User: The target is a YqcC-like domain-containing protein from Vibrio: MNTVQISTHIENLKRALQQQALWESTPPSSQALSSDQPFAYDTLEPHQWLQWVFIVRIEALILAGQPLPTGFELSPYFEEVWKDDESKAKVLAAVSAIDKAFSSC

The starting antibody Fv, numbered sequentially along each chain, is: VH: QVQLQQSGPRLVRPSQTLSLTCAISGDSVSSKILRWSWIRQSPSRGLEWLGRTYYRSSWQNDYAVSVKSRITVNPDTSRNQFTLQLNSVTPEDTALYYCARSQIFNIRPLLQYWGQGTLVTVSS VL: QSALTQPASVSGSPGQSITISCTGTSSDVEGYDYVSWYQQHPDKAPKVLLYDNSERSSGVSSRFSGSKSGNTASLTISGLQAEDQADYHCSSLDSNGYFVFGGGTKLTVL

The predicted pose of the binder on its target:
């Protein structure tokens, strides 16, 4: 797996979240972050899961030199929860690019 | 609260079809982020994942190689349930059968909610 | 596909610590990056204890801990209690993304 390419996709996702006013400065509570539901859909907004769970975990794995996960798909969830919402279009594009990048690993 | 409730016959004769149902409450079988599996357990084989169904653009199935030629797993969206059919059973298919829920984010290889289990005996 | 190997049984006395291993084959390491652990009491469905090698499921005691080194995942139970007597199963995903299970370990609390 090419970590330089993955890091680029992660930075693009961060930029898309910032450009669409979805990047937060204050984390959710530790209880909210500890959800064991898919995408923490019971405690987090979709953009919060991307910023505080997904990005945090992927960057931590890259920094630690640990294997990156394979065989996951983000788009089915985000396409559904943000369907018909043009204010999420850049984030959806970044999510799709991440799915493609991880599927080739 | 998510619950999986199993039903179906407990005795099946050799060469016939084993058929079980898993009714879902607290979730939708057609959820795009969930996957619905069947697992069985026997003293000789332990826990054995059999297959799953899930919705992604259309209904998808994945089946374990060991049963792929005989298994079908189907959703029933109108009753919010999914079924197992295993054709041409033999006594080796005698096992405790479970349904279970997982998610599409495979970084968590996790079967979080399980049905109560159904012991199916295959004998004449 | 690939088997996960667990000891058939382990035992310990109340208050002791025990460790249960789960080893994938060295020639088939793909898909075994992340391991989950399930506890199963008699006549009950398996219940998740740990996922992602070391993360505890909601409501699981800190007496249960996990780690993974190479092809071997470990579940450690500290401060053994009588109710810990159960079967323990490890699980992962194979290279196709299909669930695989270890053979299970029966824990006896003496």
């Amino acid at each position: 797996m090419n970590t330089v390419q993955i890091s680029t996709h992660i930075e693009n996702l961060k930029r898309a979240l910032q450009q669409q006013a979805l990047w937060e400065s204050t984390p959710p509570s530790s209880q909210a972050l500890s959800s064991d539901q898919p995408f923490a859909y019971d405690t987090l907004e979709p953009h919060q899961w991307l910023q505080w769970v997904f990005i945090v975990r992927i960057e931590a794995l890259i920094l630690a030199g640990q294997p990156l996960p394979t065989g996951f798909e983000l788009s089915p969830y985000f396409e559904e929860v943000w369907k018909d919402d043009e204010s999420k279009a850049k984030v959806l594009a970044a999510v799709s690019a991440i799915d493609k990048a991880f599927s080739s690993c | 609260q998510v619950q999986l409730q199993q039903s179906g016959p407990r005795l099946v004769r050799p060469s016939q079809t084993l058929s079980l149902t898993c009714a879902i409450s607290g979730d939708s079988v057609s959820s795009k982020i969930l996957r619905w599996s069947w697992i069985r357990q026997s003293p000789s084989r332990g826990l054995e994942w059999l297959g799953r169904t899930y919705y992604r653009s259309s209904w998808q199935n994945d089946y374990a190689v060991s049963v792929k030629s005989r298994i079908t797993v189907n959703p029933d969206t109108s009753r919010n349930q999914f079924t197992l059919q295993l054709n041409s059973v033999t006594p080796e298919d005698t096992a405790l059968y479970y349904c279970a829920r997982s998610q599409i984010f495979n970084i968590r290889p996790l079967l979080q909610y399980w049905g109560q289990g159904t012991l199916v005996t295959v004998s004449s | 596909q690939s088997a996960l190997t667990q000891p058939a049984s382990v035992s310990g006395s109340p208050g002791q610590s025990i460790t249960i291993s789960c080893t994938g084959t060295s020639s088939d390491v793909e898909g075994y990056d992340y391991v989950s652990w399930y506890q199963q009491h008699p006549d009950k469905a398996p219940k998740v204890l740990l996922y992602d090698n070391s993360e505890r499921s909601s409501g699981v005691s800190s007496r249960f801990s996990g780690s993974k080194s190479g092809n071997t995942a470990s579940l450690t139970i500290s401060g053994l209690q009588a109710e810990d007597q159960a079967d323990y199963h490890c699980s992962s995903l194979d290279s196709n993304g299909y669930f695989v299970f270890g053979g299970g370990t029966k824990l006896t609390v003496l």

Model: All structures and binding outcomes here are computed predictions that experiments would have to confirm.

User: The first round is VH I33M, in CDR-H1. How does it fare?

Model: It ranks worse, so the starting design remains the incumbent. Neither version can be placed reliably on the target, which leaves no contacts to explain why flexible methionine does less well than branched isoleucine.

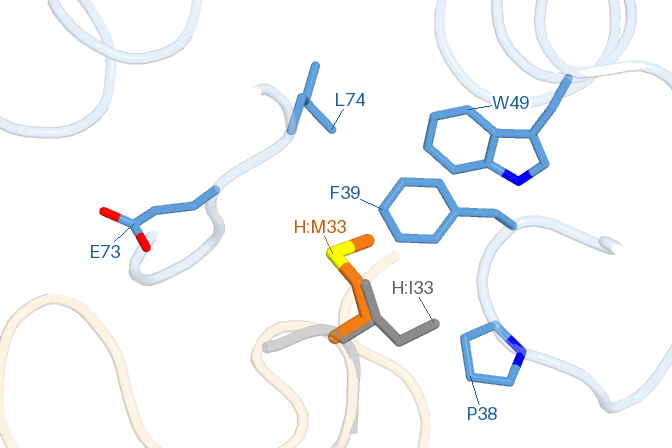
VH I33M, with the old binder laid onto the new pose, showing the old side chain in gray, the new in orange, and target Pro38, Phe39, Trp49, Glu73 and Leu74 in blue. These views use one predicted model apiece and draw its polar contacts as dashes; the discussion ignores those that don't recur across predictions.

User: What about VH I104L, in CDR-H3?

Model: This is a poorer predicted binder, and the swap is dropped. Leucine keeps the size and hydrophobicity but moves the branch point, so shape may matter here. With both poses uncertain, that is only a guess.

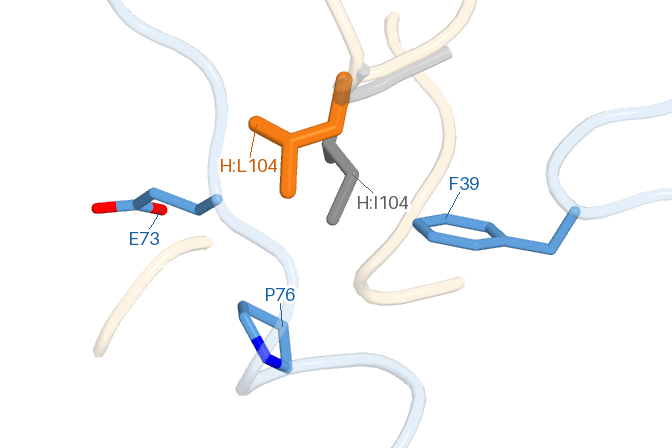
VH I104L, with target Phe39, Glu73 and Pro76.

User: And VH R35P, in CDR-H1?

Model: The variant ranks worse, and the incumbent stays. Again there is no dependable pose to read. Proline removes a positive charge and restricts the backbone, either of which could be responsible.

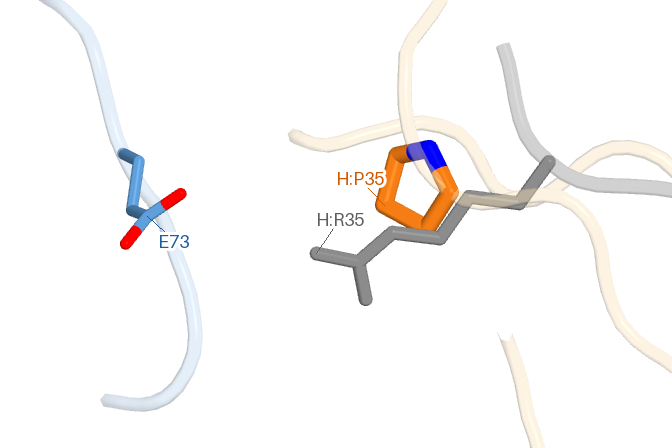
VH R35P, shown with target Glu73.

User: What does VH Q103D do in CDR-H3?

Model: It ranks far better and becomes the incumbent. With glutamine the binder has no settled placement, whereas now it takes a definite pose, with VH Asp103 against Pro38 in a target loop. The shorter, acidic side chain may help CDR-H3 adopt a suitable shape, though that contact alone does not explain so large a gain.

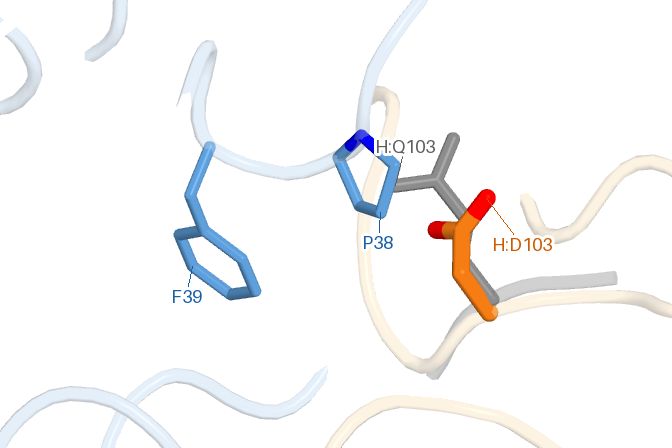
VH Q103D beside target Pro38 and Phe39.

User: With VH Asp103 carried forward, how does VH I33N do?

Model: It is a far poorer predicted binder and is set aside. In the incumbent, VH Ile33 nestles against the aromatic rings of target Phe39, Tyr41 and Tyr77. With asparagine the pose becomes uncertain, probably because a polar amide is a poor match for that largely hydrophobic patch.

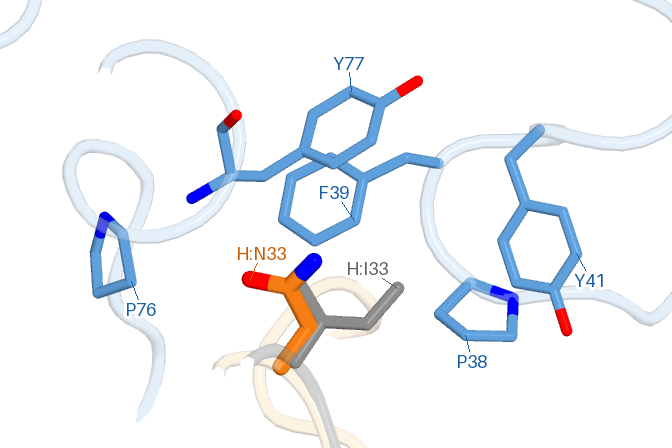
VH I33N laid onto the incumbent's pose, with target Pro38, Phe39, Tyr41, Pro76 and Tyr77.

User: What happens with VH D103R?

Model: The design ranks far worse, so aspartate stays. VH Asp103 rests against target Pro38, while the arginine variant has no reliable placement. Since glutamine and arginine both trail aspartate, the position seems to prefer a short side chain, a negative charge, or both.

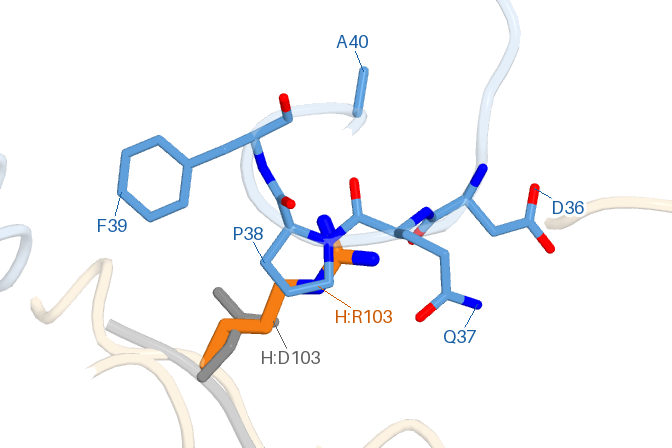
VH D103R laid onto the incumbent's pose, alongside target Asp36 through Ala40.

User: How does VH I33A compare?

Model: It ranks far worse than the incumbent and is discarded. Isoleucine reaches target Phe39, Tyr41 and Tyr77, but with alanine no clear pose emerges. Being nonpolar is apparently not enough, as a methyl group is likely too small to cover those rings.

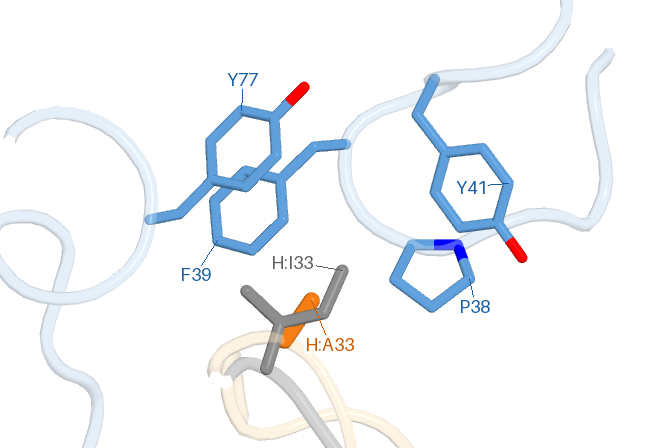
VH I33A among target Pro38, Phe39, Tyr41 and Tyr77.

User: What about VH R101T, at the base of CDR-H3?

Model: The result is a far poorer predicted binder, and arginine is retained. VH Arg101 only grazes target Gln37, Pro38 and Tyr41, yet threonine leaves the pose unresolved. Such light contacts do not account for the drop, so the arginine may instead support the shape of its own loop.

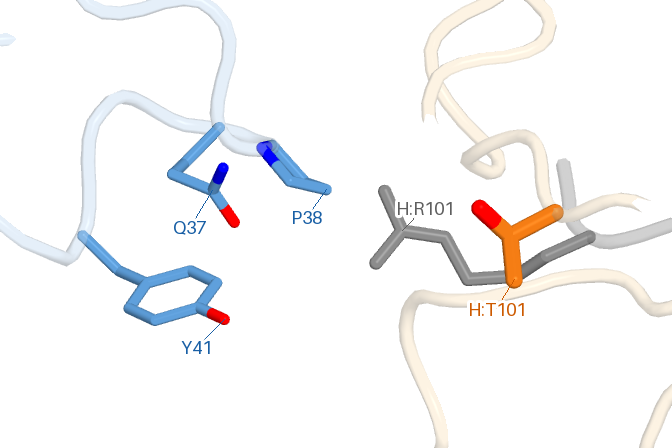
VH R101T, with target Gln37, Pro38 and Tyr41.

User: And VH R108T, further along that loop?

Model: The ranking is essentially unchanged, and the incumbent keeps its place. Neither arginine nor threonine makes a lasting contact with the target in this design, which fits the lack of an effect.

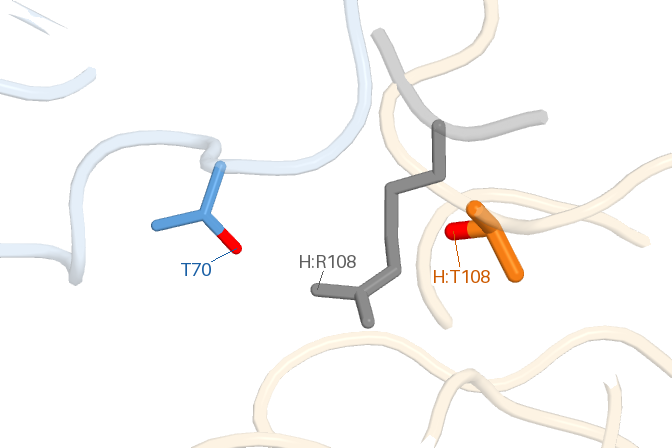
VH R108T, shown with target Thr70.

User: How does VH I33R turn out?

Model: It ranks far worse and is not kept. The fit of isoleucine against target Phe39, Tyr41 and Tyr77 gives way to an uncertain pose. Taken with methionine, asparagine and alanine, this suggests that the patch suits a compact, branched hydrophobic residue better than a long, polar or tiny one.

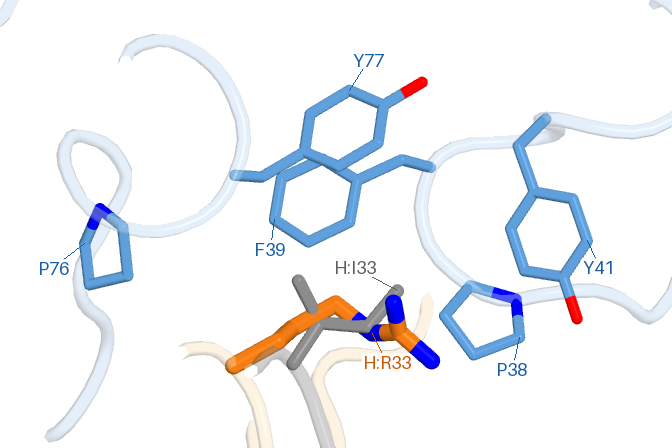
VH I33R amid target Pro38, Phe39, Tyr41, Pro76 and Tyr77.

User: What comes of VH F105G, in CDR-H3?

Model: This swap gives a far better predicted binder, which takes over as the incumbent. VH Phe105 lies against target Trp49, Phe54, Phe72 and Leu74. Glycine gives up that packing and forms a main-chain hydrogen bond with the backbone of target Phe39. Its neighbors gain too: VH Asn106 hydrogen-bonds to the backbone of target Asp36, and VH Ile107 reaches target Trp49.

Losing the ring and gaining backbone freedom probably lets the loop seat itself differently. A side chain can make plausible contacts while still holding its neighbors away from better ones.

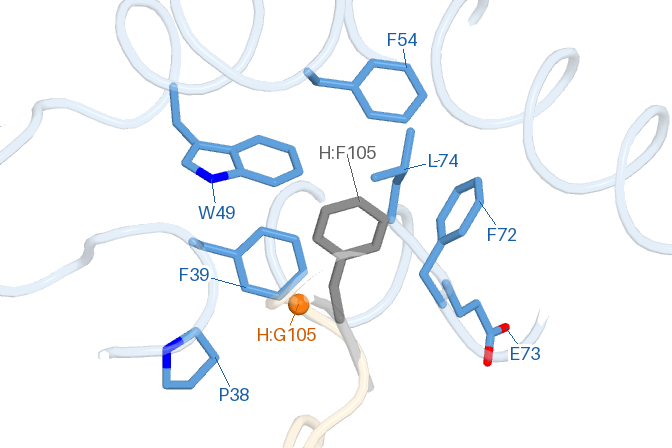
VH F105G, with target Pro38, Phe39, Trp49, Phe54 and Phe72 through Leu74.

User: With VH Gly105 in place, what does VH I104H do?

Model: It ranks far worse, so isoleucine remains. VH Ile104 touches target Phe39, Phe72, Glu73 and Pro76, and shares a backbone hydrogen bond with Glu73. Histidine keeps that bond but loses target Phe39 and Pro76, and VL Tyr34 no longer rests on target Pro67.

New hydrogen bonds to target Asp36 from VH Gln112, VL Ser57 and VL Ser58 evidently do not compensate. Since leucine also fares worse in the starting design, isoleucine's particular shape may matter along with its hydrophobicity.

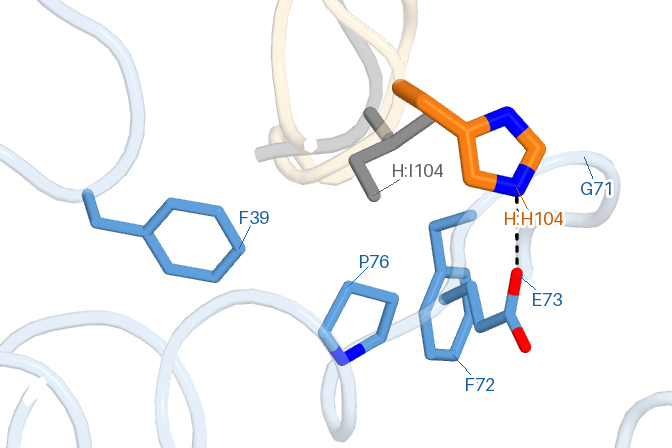
VH I104H beside target Phe39, Gly71, Phe72, Glu73 and Pro76.

User: What about VL Y34R, in CDR-L1?

Model: That makes a far poorer predicted binder, and the incumbent holds. VL Tyr34 leans on target Pro67 and hydrogen-bonds to its backbone. Arginine keeps a bond there but loses the packing and brings a positive charge near target Arg57, which likely repels it. The hydrogen bonds from VH Gly105 and Asn106 also disappear, as does the contact of VH Ile107 with target Trp49.

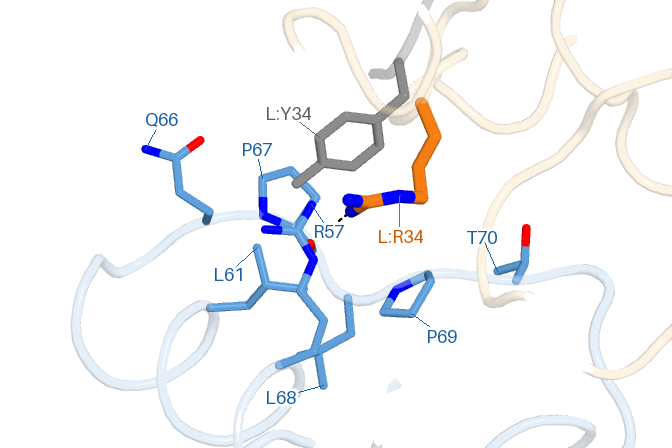
VL Y34R, with target Arg57, Leu61 and Gln66 through Thr70.

User: How does VH I107L fare in CDR-H3?

Model: It ranks better and is carried forward. Both side chains meet Trp49, Phe54 and Arg57 on the target's helical surface, but leucine trades target Pro69 for Phe72. Its branching may fit this aromatic cluster more closely, enough to outweigh VH Ile104 losing touch with target Phe39.

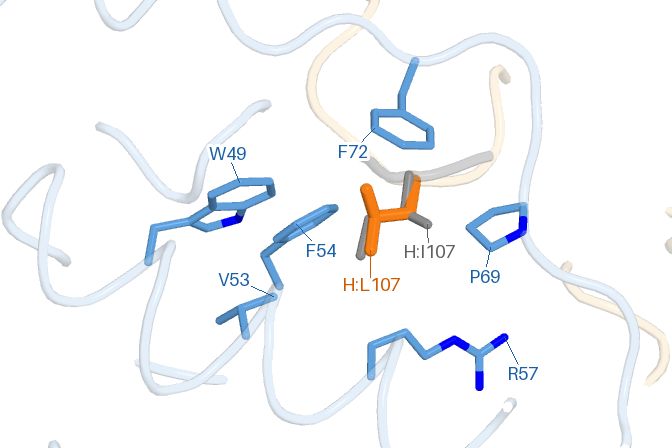
VH I107L among target Trp49, Val53, Phe54, Arg57, Pro69 and Phe72.

User: What happens with VL Y34S?

Model: Serine makes a poorer predicted binder, so tyrosine stays. The packing and hydrogen bond at target Pro67 vanish with no steady contact in their place, and VH Gly105 loses its bond to target Phe39. Both swaps at VL position 34 cost that bond, suggesting that the tyrosine helps hold the wider interface in register.

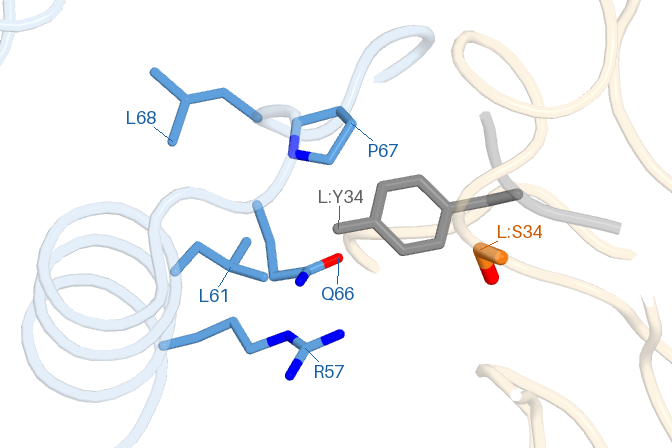
VL Y34S, with target Arg57, Leu61, Gln66, Pro67 and Leu68.

User: And VH P109N, in CDR-H3?

Model: It ranks worse and is left out. VH Pro109 sits against target Gly71, while asparagine finds no consistent partner. VH Ile104 also loses target Phe72, VH Gly105 loses its bond to target Phe39, and VH Asn106 shifts its hydrogen bond from the backbone of target Asp36 to that of Phe39.

VH Ile33 picks up target Pro76 and VH Tyr113 hydrogen-bonds to target Gln37, but these gains appear insufficient. Proline's rigidity plausibly keeps the loop in its preferred arrangement.

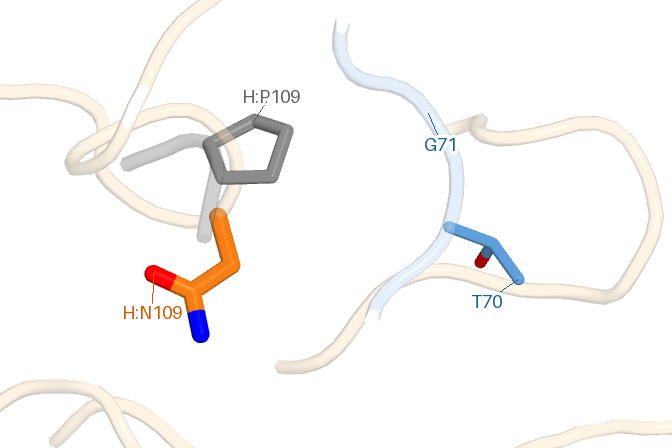
VH P109N beside target Thr70 and Gly71.

User: Which design comes out best overall?

Model: The one carrying VH Q103D, F105G and I107L, which ranks far better than the start and has a confidently predicted interface. Its sequence is: VH: QVQLQQSGPRLVRPSQTLSLTCAISGDSVSSKILRWSWIRQSPSRGLEWLGRTYYRSSWQNDYAVSVKSRITVNPDTSRNQFTLQLNSVTPEDTALYYCARSDIGNLRPLLQYWGQGTLVTVSS VL: QSALTQPASVSGSPGQSITISCTGTSSDVEGYDYVSWYQQHPDKAPKVLLYDNSERSSGVSSRFSGSKSGNTASLTISGLQAEDQADYHCSSLDSNGYFVFGGGTKLTVL

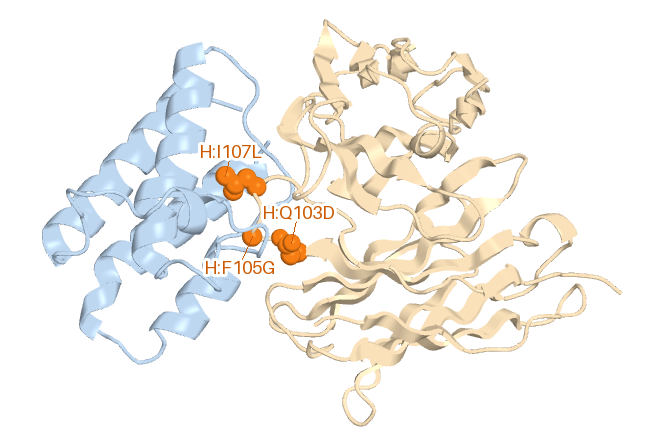
The whole final complex, with the target in pale blue, the binder in pale orange and the side chains that differ from the start as orange spheres.

User: What does this target want from a binder?

Model: The predictions favor branched hydrophobic side chains matched in shape to its aromatic patches. VH Ile33 covers target Pro38, Phe39, Tyr41 and Tyr77. VH Ile104 meets target Phe72 and Pro76 while bonding to the Glu73 backbone, and VH Leu107 fits against target Trp49, Phe54, Arg57 and Phe72.

Around those anchors, they favor a short, acidic VH Asp103 by target Pro38, VH Gly105 and Asn106 for hydrogen bonds to the target's backbone, and a rigid VH Pro109 at target Gly71. VL Tyr34 supplies both a ring and a hydrogen bond at target Pro67, and VH Arg101 appears worth keeping despite its light contact. Modelled salt bridges join VH Lys32 to target Glu80, VH Arg56 to target Glu73 and VL Asp52 to target Arg57, though no round tests them.

The predictions argue against replacing isoleucine at VH 33 or 104, even with the hydrophobic alternatives tried. They also disfavor longer side chains at VH 103, a bulky ring at VH 105, giving up proline at VH 109, and a small or positively charged residue at VL 34.